Mutating a minibinder against a putative pterin-4-alpha-carbinolamine dehydratase

The target is a putative pterin-4-alpha-carbinolamine dehydratase from Nostocales.

Target sequence: MTAHKLNEMEIAQALKSLPGWQVQGGKLSKEYQFRDFATALGWMVKVGVYADTLGHHPEWFNVYNKVVVNLATHDLGNVISNLDVELARKMEESF

Starting binder: MKVMTKEEKLESIKKKVMQYLEEEGLDVGEKNPDAKRILNRVFDALRQSDDDDFRYFRYFRFRF

Structure prediction before any mutation:
Amino acid sequence: MTAHKLNEMEIAQALKSLPGWQVQGGKLSKEYQFRDFATALGWMVKVGVYADTLGHHPEWFNVYNKVVVNLATHDLGNVISNLDVELARKMEESF
Amino acid sequence: MKVMTKEEKLESIKKKVMQYLEEEGLDVGEKNPDAKRILNRVFDALRQSDDDDFRYFRYFRFRF
Repeated sequence: MTAHKLNEMEIAQALKSLPGWQVQGGKLSKEYQFRDFATALGWMVKVGVYADTLGHHPEWFNVYNKVVVNLATHDLGNVISNLDVELARKMEESF
Repeated sequence: MKVMTKEEKLESIKKKVMQYLEEEGLDVGEKNPDAKRILNRVFDALRQSDDDDFRYFRYFRFRF
């Protein structure tokens, strides 16, 4: 899958199928909350395997049972790309 | 009351993570070396962290 920048209309369309996601600071963002720390880590490992397959990786951090996600594509100038949307879709599927 | 060592806490967390991944259908054994490698890197990062309570995982751009 080749990365390309999404325009505002494409991002808005993608957000219709991405519950709880928003554009924040020019990035595609969501906060996930899990039962506990181990579940959050397990979910990050599961998503991380997919990210390796996709060749595209999230900016994220974990605090307790929370994972804060901020997706952008650095190689295109820190914009939201189709790969950010695909990664967000996988995150939703894995939650 | 027993105070767990850092390594005992890590092992407890790893056991729970392994159980979660098994329930979600992700094999982290010999048949899926990529998943095993990623799991090991996460726990190596936790082991190297300053947080002995393991309440958070530091910000990473994961390249596994």

All structures and effects on binding described here are computed predictions, and none has been measured.

1. Y20K+Y59E ranks lower than the starting design, which remains the incumbent. Binder Y20 lies against target T39, G42 and W43, and binder Y59 against target E59. The variant cannot be placed reliably on the target. Losing a broad ring at 20 or setting like charges together at 59 could each be responsible.

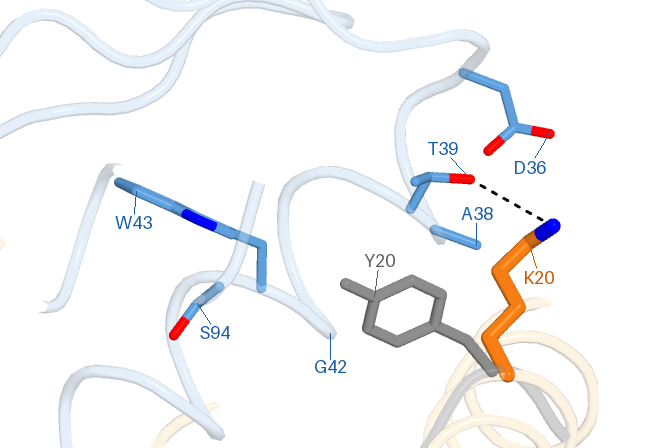
Y20K near target T39, G42 and W43, with the old side chain gray, the new one orange and target residues blue. The close-ups each come from a single predicted structure, whose polar contacts are dashed; some don't hold up in repeat predictions, and the text doesn't count them.

2. L21V is predicted to impair binding and is dropped. In the binder's first helix, L21 reaches target G42, V45 and K46. With valine no dependable binding arrangement emerges, perhaps because it is too short to fill that space and less suited to a helix.

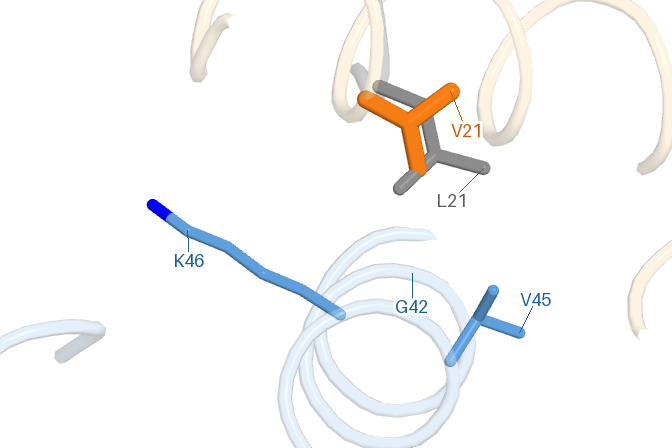
L21V beside target G42, V45 and K46.

3. E23D+L26I ranks about level with the incumbent and is not adopted. Neither acid at binder position 23 has a lasting target contact, and isoleucine at loop position 26 rests against target K46 as leucine does.

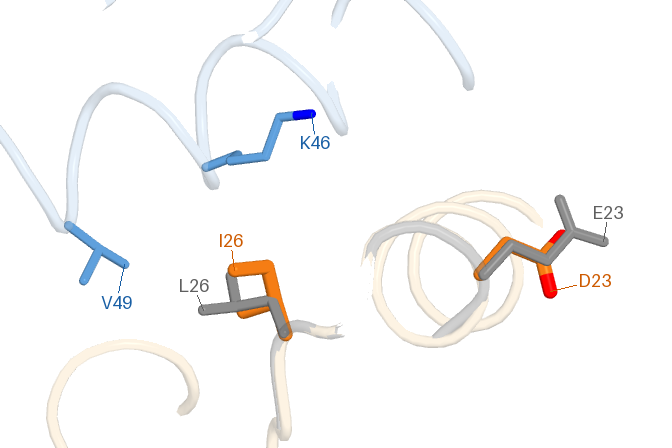
L26I and E23D with target K46 and V49.

4. With D34V+F62W, the modelled interaction gets stronger, and this variant becomes the incumbent. In the binder's second helix, V34 meets target D52, whereas D34 had no stable contact. Removing a negative charge near that acid may help. Binder W62 keeps the contact with target W60 but gives up F62's contact with target M44 and backbone hydrogen bond to target H57. Binder I38 and F64 also gain target G48 and H57, respectively. Neither mutation can be credited alone.

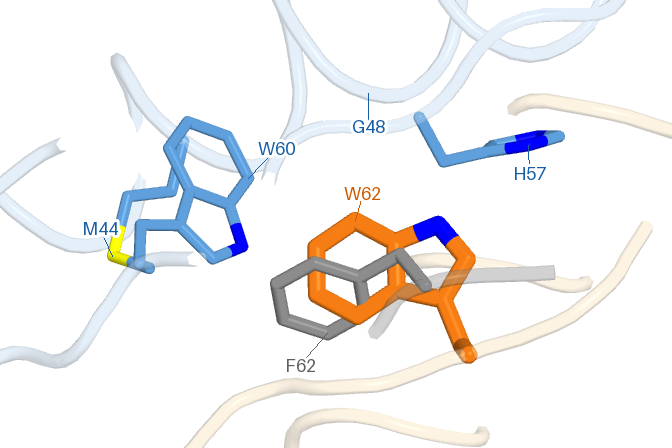
F62W among target M44, G48, H57 and W60.

5. V42Y leaves predicted binding essentially unchanged, so valine stays. From the binder's second helix, V42 only grazes target L41 and V45, while tyrosine presses against both and against target M44. Here, a wider contact brings no evident benefit.

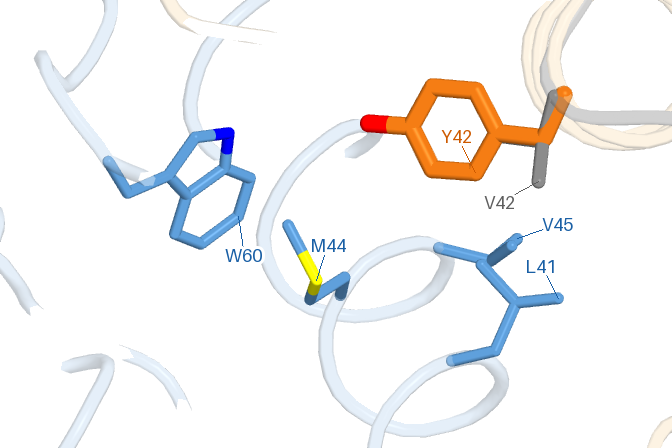
V42Y with target L41, M44, V45 and W60.

6. N32L is less likely to bind, by the model, and is set aside. Binder loop residue N32 brushes target V49, but leucine finds no regular partner, and binder K31 meets that valine instead. Binder V17 also loses target L41, and binder L21 loses target G42, suggesting that the loop affects how the first helix sits.

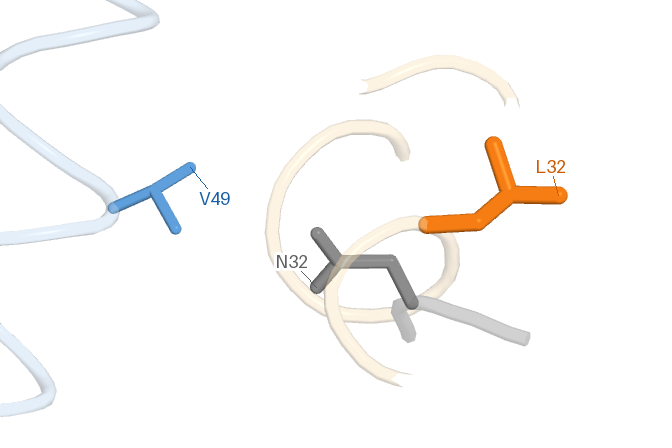
N32L near target V49.

7. Y56E makes no appreciable difference to the ranking, and the incumbent stands. Glutamate gives up the tyrosine's contact with target V63, and binder F54 leaves target F37. Both contacts appear dispensable in this design.

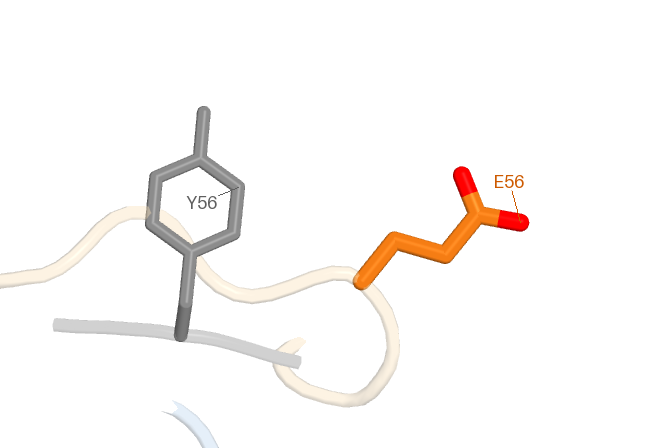
Y56E, with the old binder overlaid on the new pose and no target residue near enough to draw.

8. F60Y ranks far higher and becomes the incumbent, carrying D34V+F62W with it. Binder F60 lay against target L41 and made backbone hydrogen bonds with target W60. Y60 instead pairs its backbone with that of target N62. Binder Y59, R61 and W62 gain contacts with target V63, F61 and L41, respectively, while binder F64 leaves target H57. The added hydroxyl has no identified partner, so it may act by disfavoring the greasy site and moving the loop into a better alignment along the target strand.

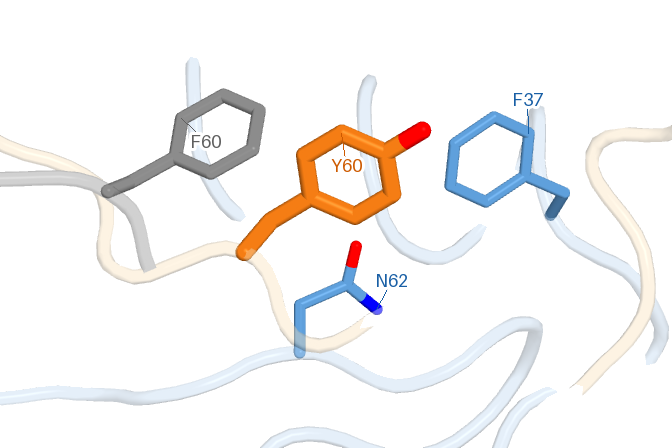
F60Y with target F37 and N62, the old binder overlaid on the new pose.

9. L26I+S49T weakens the modelled interaction and is discarded. Binder L26 now touches target V49 as well as K46, and isoleucine keeps only K46. That could explain the contrast with variant 3, where leucine had no V49 contact to lose. Binder position 49 makes no sustained contact either way, though S49T may still contribute.

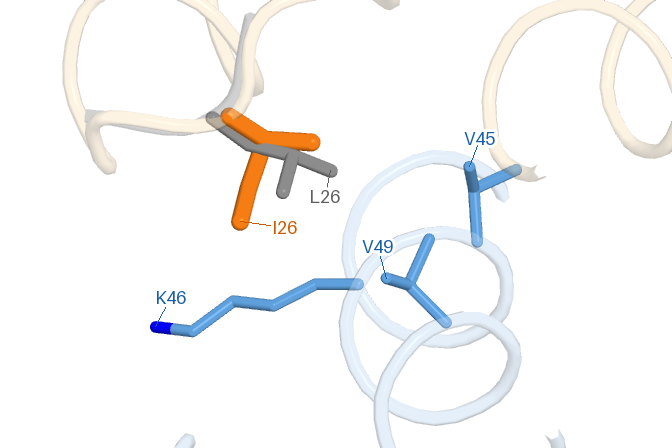
L26I beside target V45, K46 and V49.

10. F54G+R61E ranks far worse than the incumbent. Glycine barely reaches target F37, which binder F54 lay against, and glutamate loses the arginine's contact with target F61. Binder Y59, Y60 and W62 also lose the contacts gained in variant 8. Added flexibility, reversed charge or both may unseat the loop.

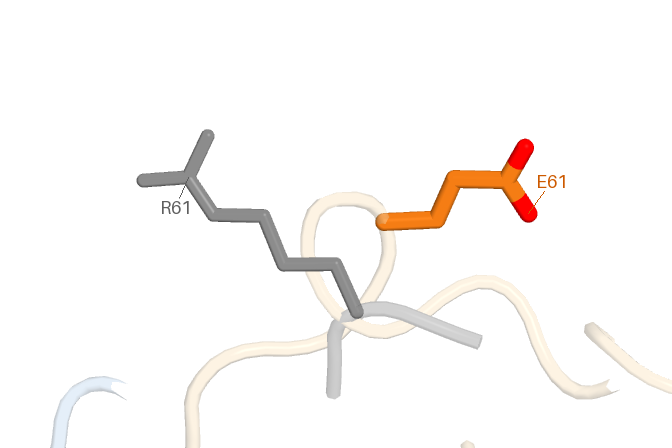
R61E, with the old binder overlaid on the new pose and no target residue within drawing range.

11. For L46R+Y59F, predicted binding is much weaker, and neither mutation is kept. Binder R46 still touches target F37 and adds a hydrogen bond to target N62. Binder residue 59 moves from target V63 to target M44 and W60, pairing backbones with the latter. The binder shifts, its F57 replaces its Y60 as backbone partner of target N62, and both helices lose contacts. The new bonds seem to belong to a less favorable alignment.

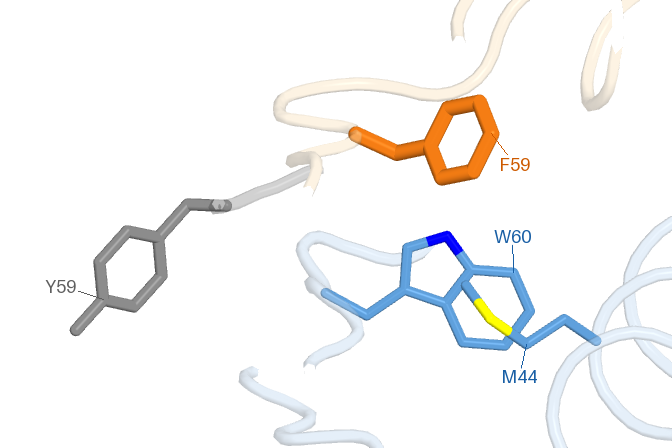
Y59F with target M44 and W60, the old binder overlaid on the new pose.

12. Y20Q+L21Y is far less likely to bind, by the model, and is rejected. Binder Y20 and L21 together cover target T39, G42, W43 and V45, and the variant has no reliable placement. As in variants 1 and 2, the likely lesson is that the surface around this glycine needs closely fitting side chains.

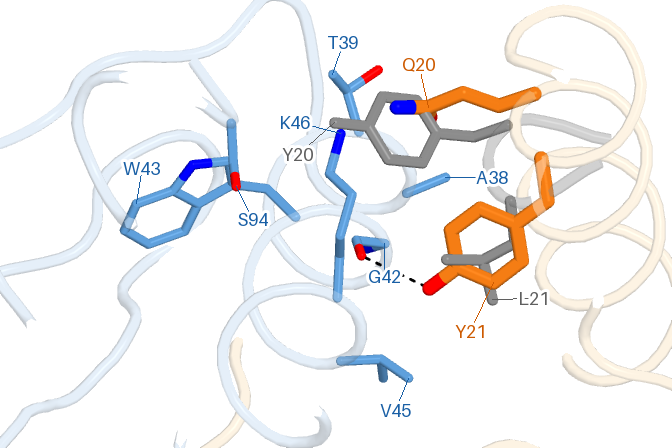
Y20Q and L21Y around target T39, G42, W43 and V45.

13. A35G+Y60M ranks lower, leaving the incumbent in place. Methionine loses the backbone hydrogen bond to target N62, binder W62 loses its own bond to that residue, and binder Y59 and R61 leave their partners. This fits a role for tyrosine in positioning the loop. However, glycine at 35 also loses a faint contact with target V45 and may loosen the second helix.

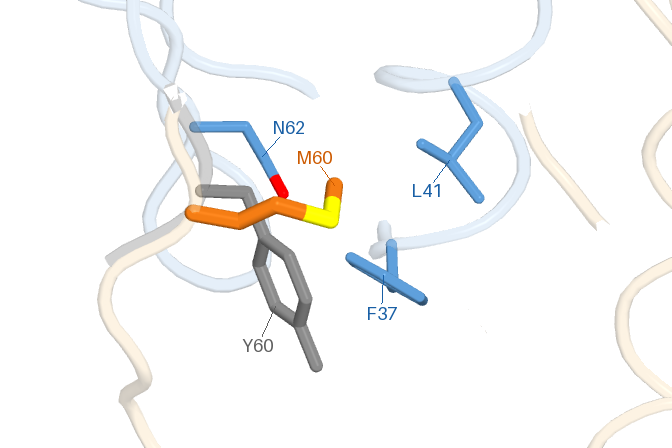
Y60M near target F37, L41 and N62.

14. R58E is expected to impair binding and is not retained. Both side chains only skim target N62 and V63, so their own contacts do not explain the result. The effect may be indirect, since binder R61 leaves target F61 and binder W62 loses its hydrogen bond to target N62.

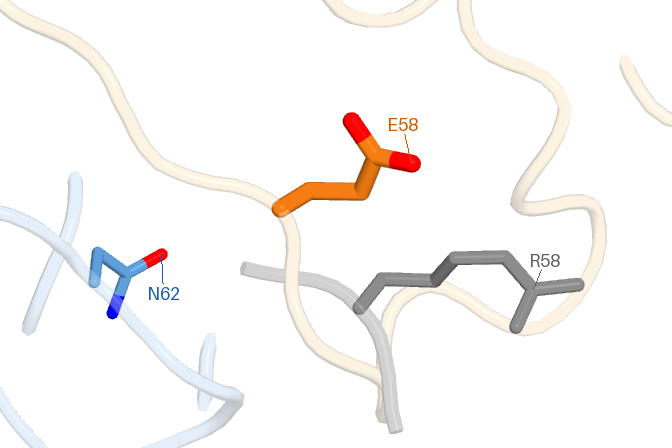
R58E beside target N62.

15. E24R ranks on a par with the incumbent, which keeps its glutamate. Binder E24 forms a salt bridge with target K46. Arginine cannot, but still lies against the lysine, suggesting that the charge pairing adds little.

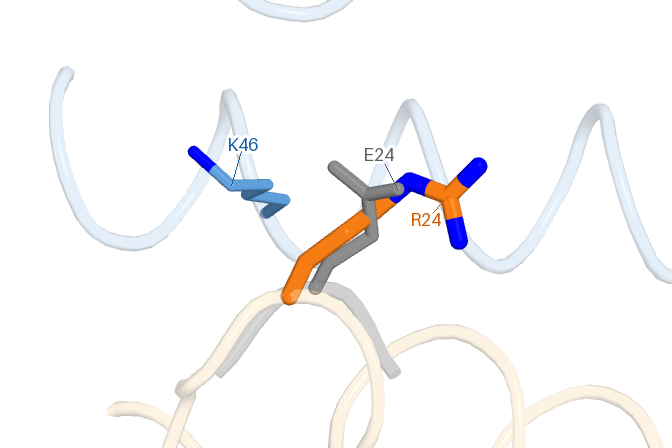
E24R next to target K46.

16. The modelled interaction of F54I+R61K gets weaker, and the pair is dropped. Binder I54 still meets target F37, and binder K61 still meets target F61. The hydrogen bond from binder W62 to target N62 disappears, however, so even similar side chains may disturb the loop.

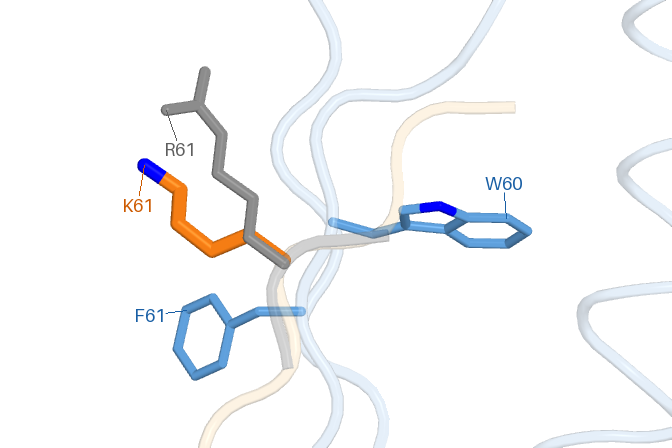
R61K with target W60 and F61.

17. R37F+L46M ranks far lower and is not carried forward. Phenylalanine removes the binder's salt bridge to target D52 and finds no consistent contact in return. Binder M46 keeps target F37 and adds target L41, but binder I13 loses target A38 and binder W62 loses its bond to target N62. The missing salt bridge is a plausible cause, although no variant isolates it.

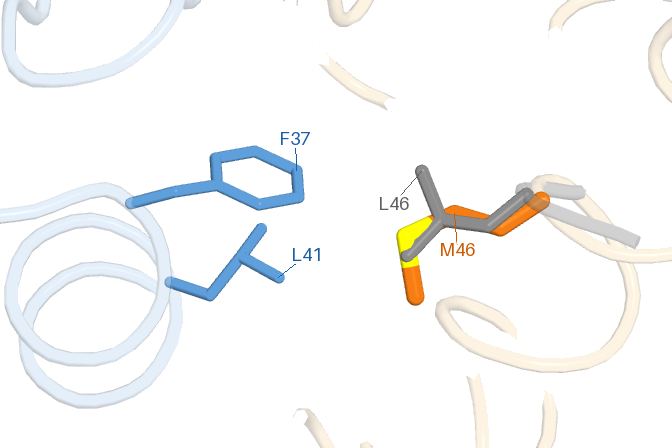
L46M beside target F37 and L41.

The best design is variant 8, D34V+F60Y+F62W, which ranks far above the start and has a confidently predicted interface.

Final binder: MKVMTKEEKLESIKKKVMQYLEEEGLDVGEKNPVAKRILNRVFDALRQSDDDDFRYFRYYRWRF

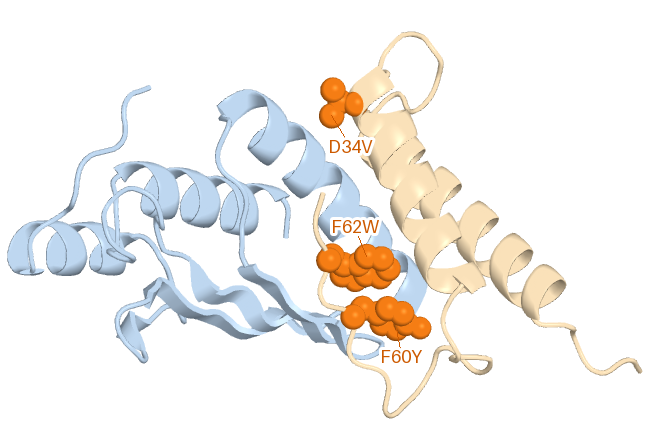
The final complex, with the target pale blue, the binder pale orange and the side chains of D34V, F60Y and F62W as orange spheres.

The predictions favor a binder that covers the target's helical surface from F37 to V49 with largely nonpolar side chains: I13, V17, Y20, L21, L26, I38, V42, L46 and F54. Around target G42, they favor keeping the ring of binder Y20 and the shape of L21. Near target D52, they favor an uncharged valine at binder position 34 and a positive arginine at 37, though both inferences rest on paired mutations.

Along the target strand from W60 to V63, the clearest preference is tyrosine at binder position 60, with its backbone bonded to target N62. It is accompanied by binder R58, Y59 and R61, and by a large aromatic W62 that covers target L41, M44 and W60 and also bonds to target N62. The predictions argue against shortening binder L21, putting leucine at 32, placing an acid at 58 or otherwise pulling this loop out of alignment. Extra bulk at binder position 42 and reversed charge at 24 are tolerated but bring no predicted gain.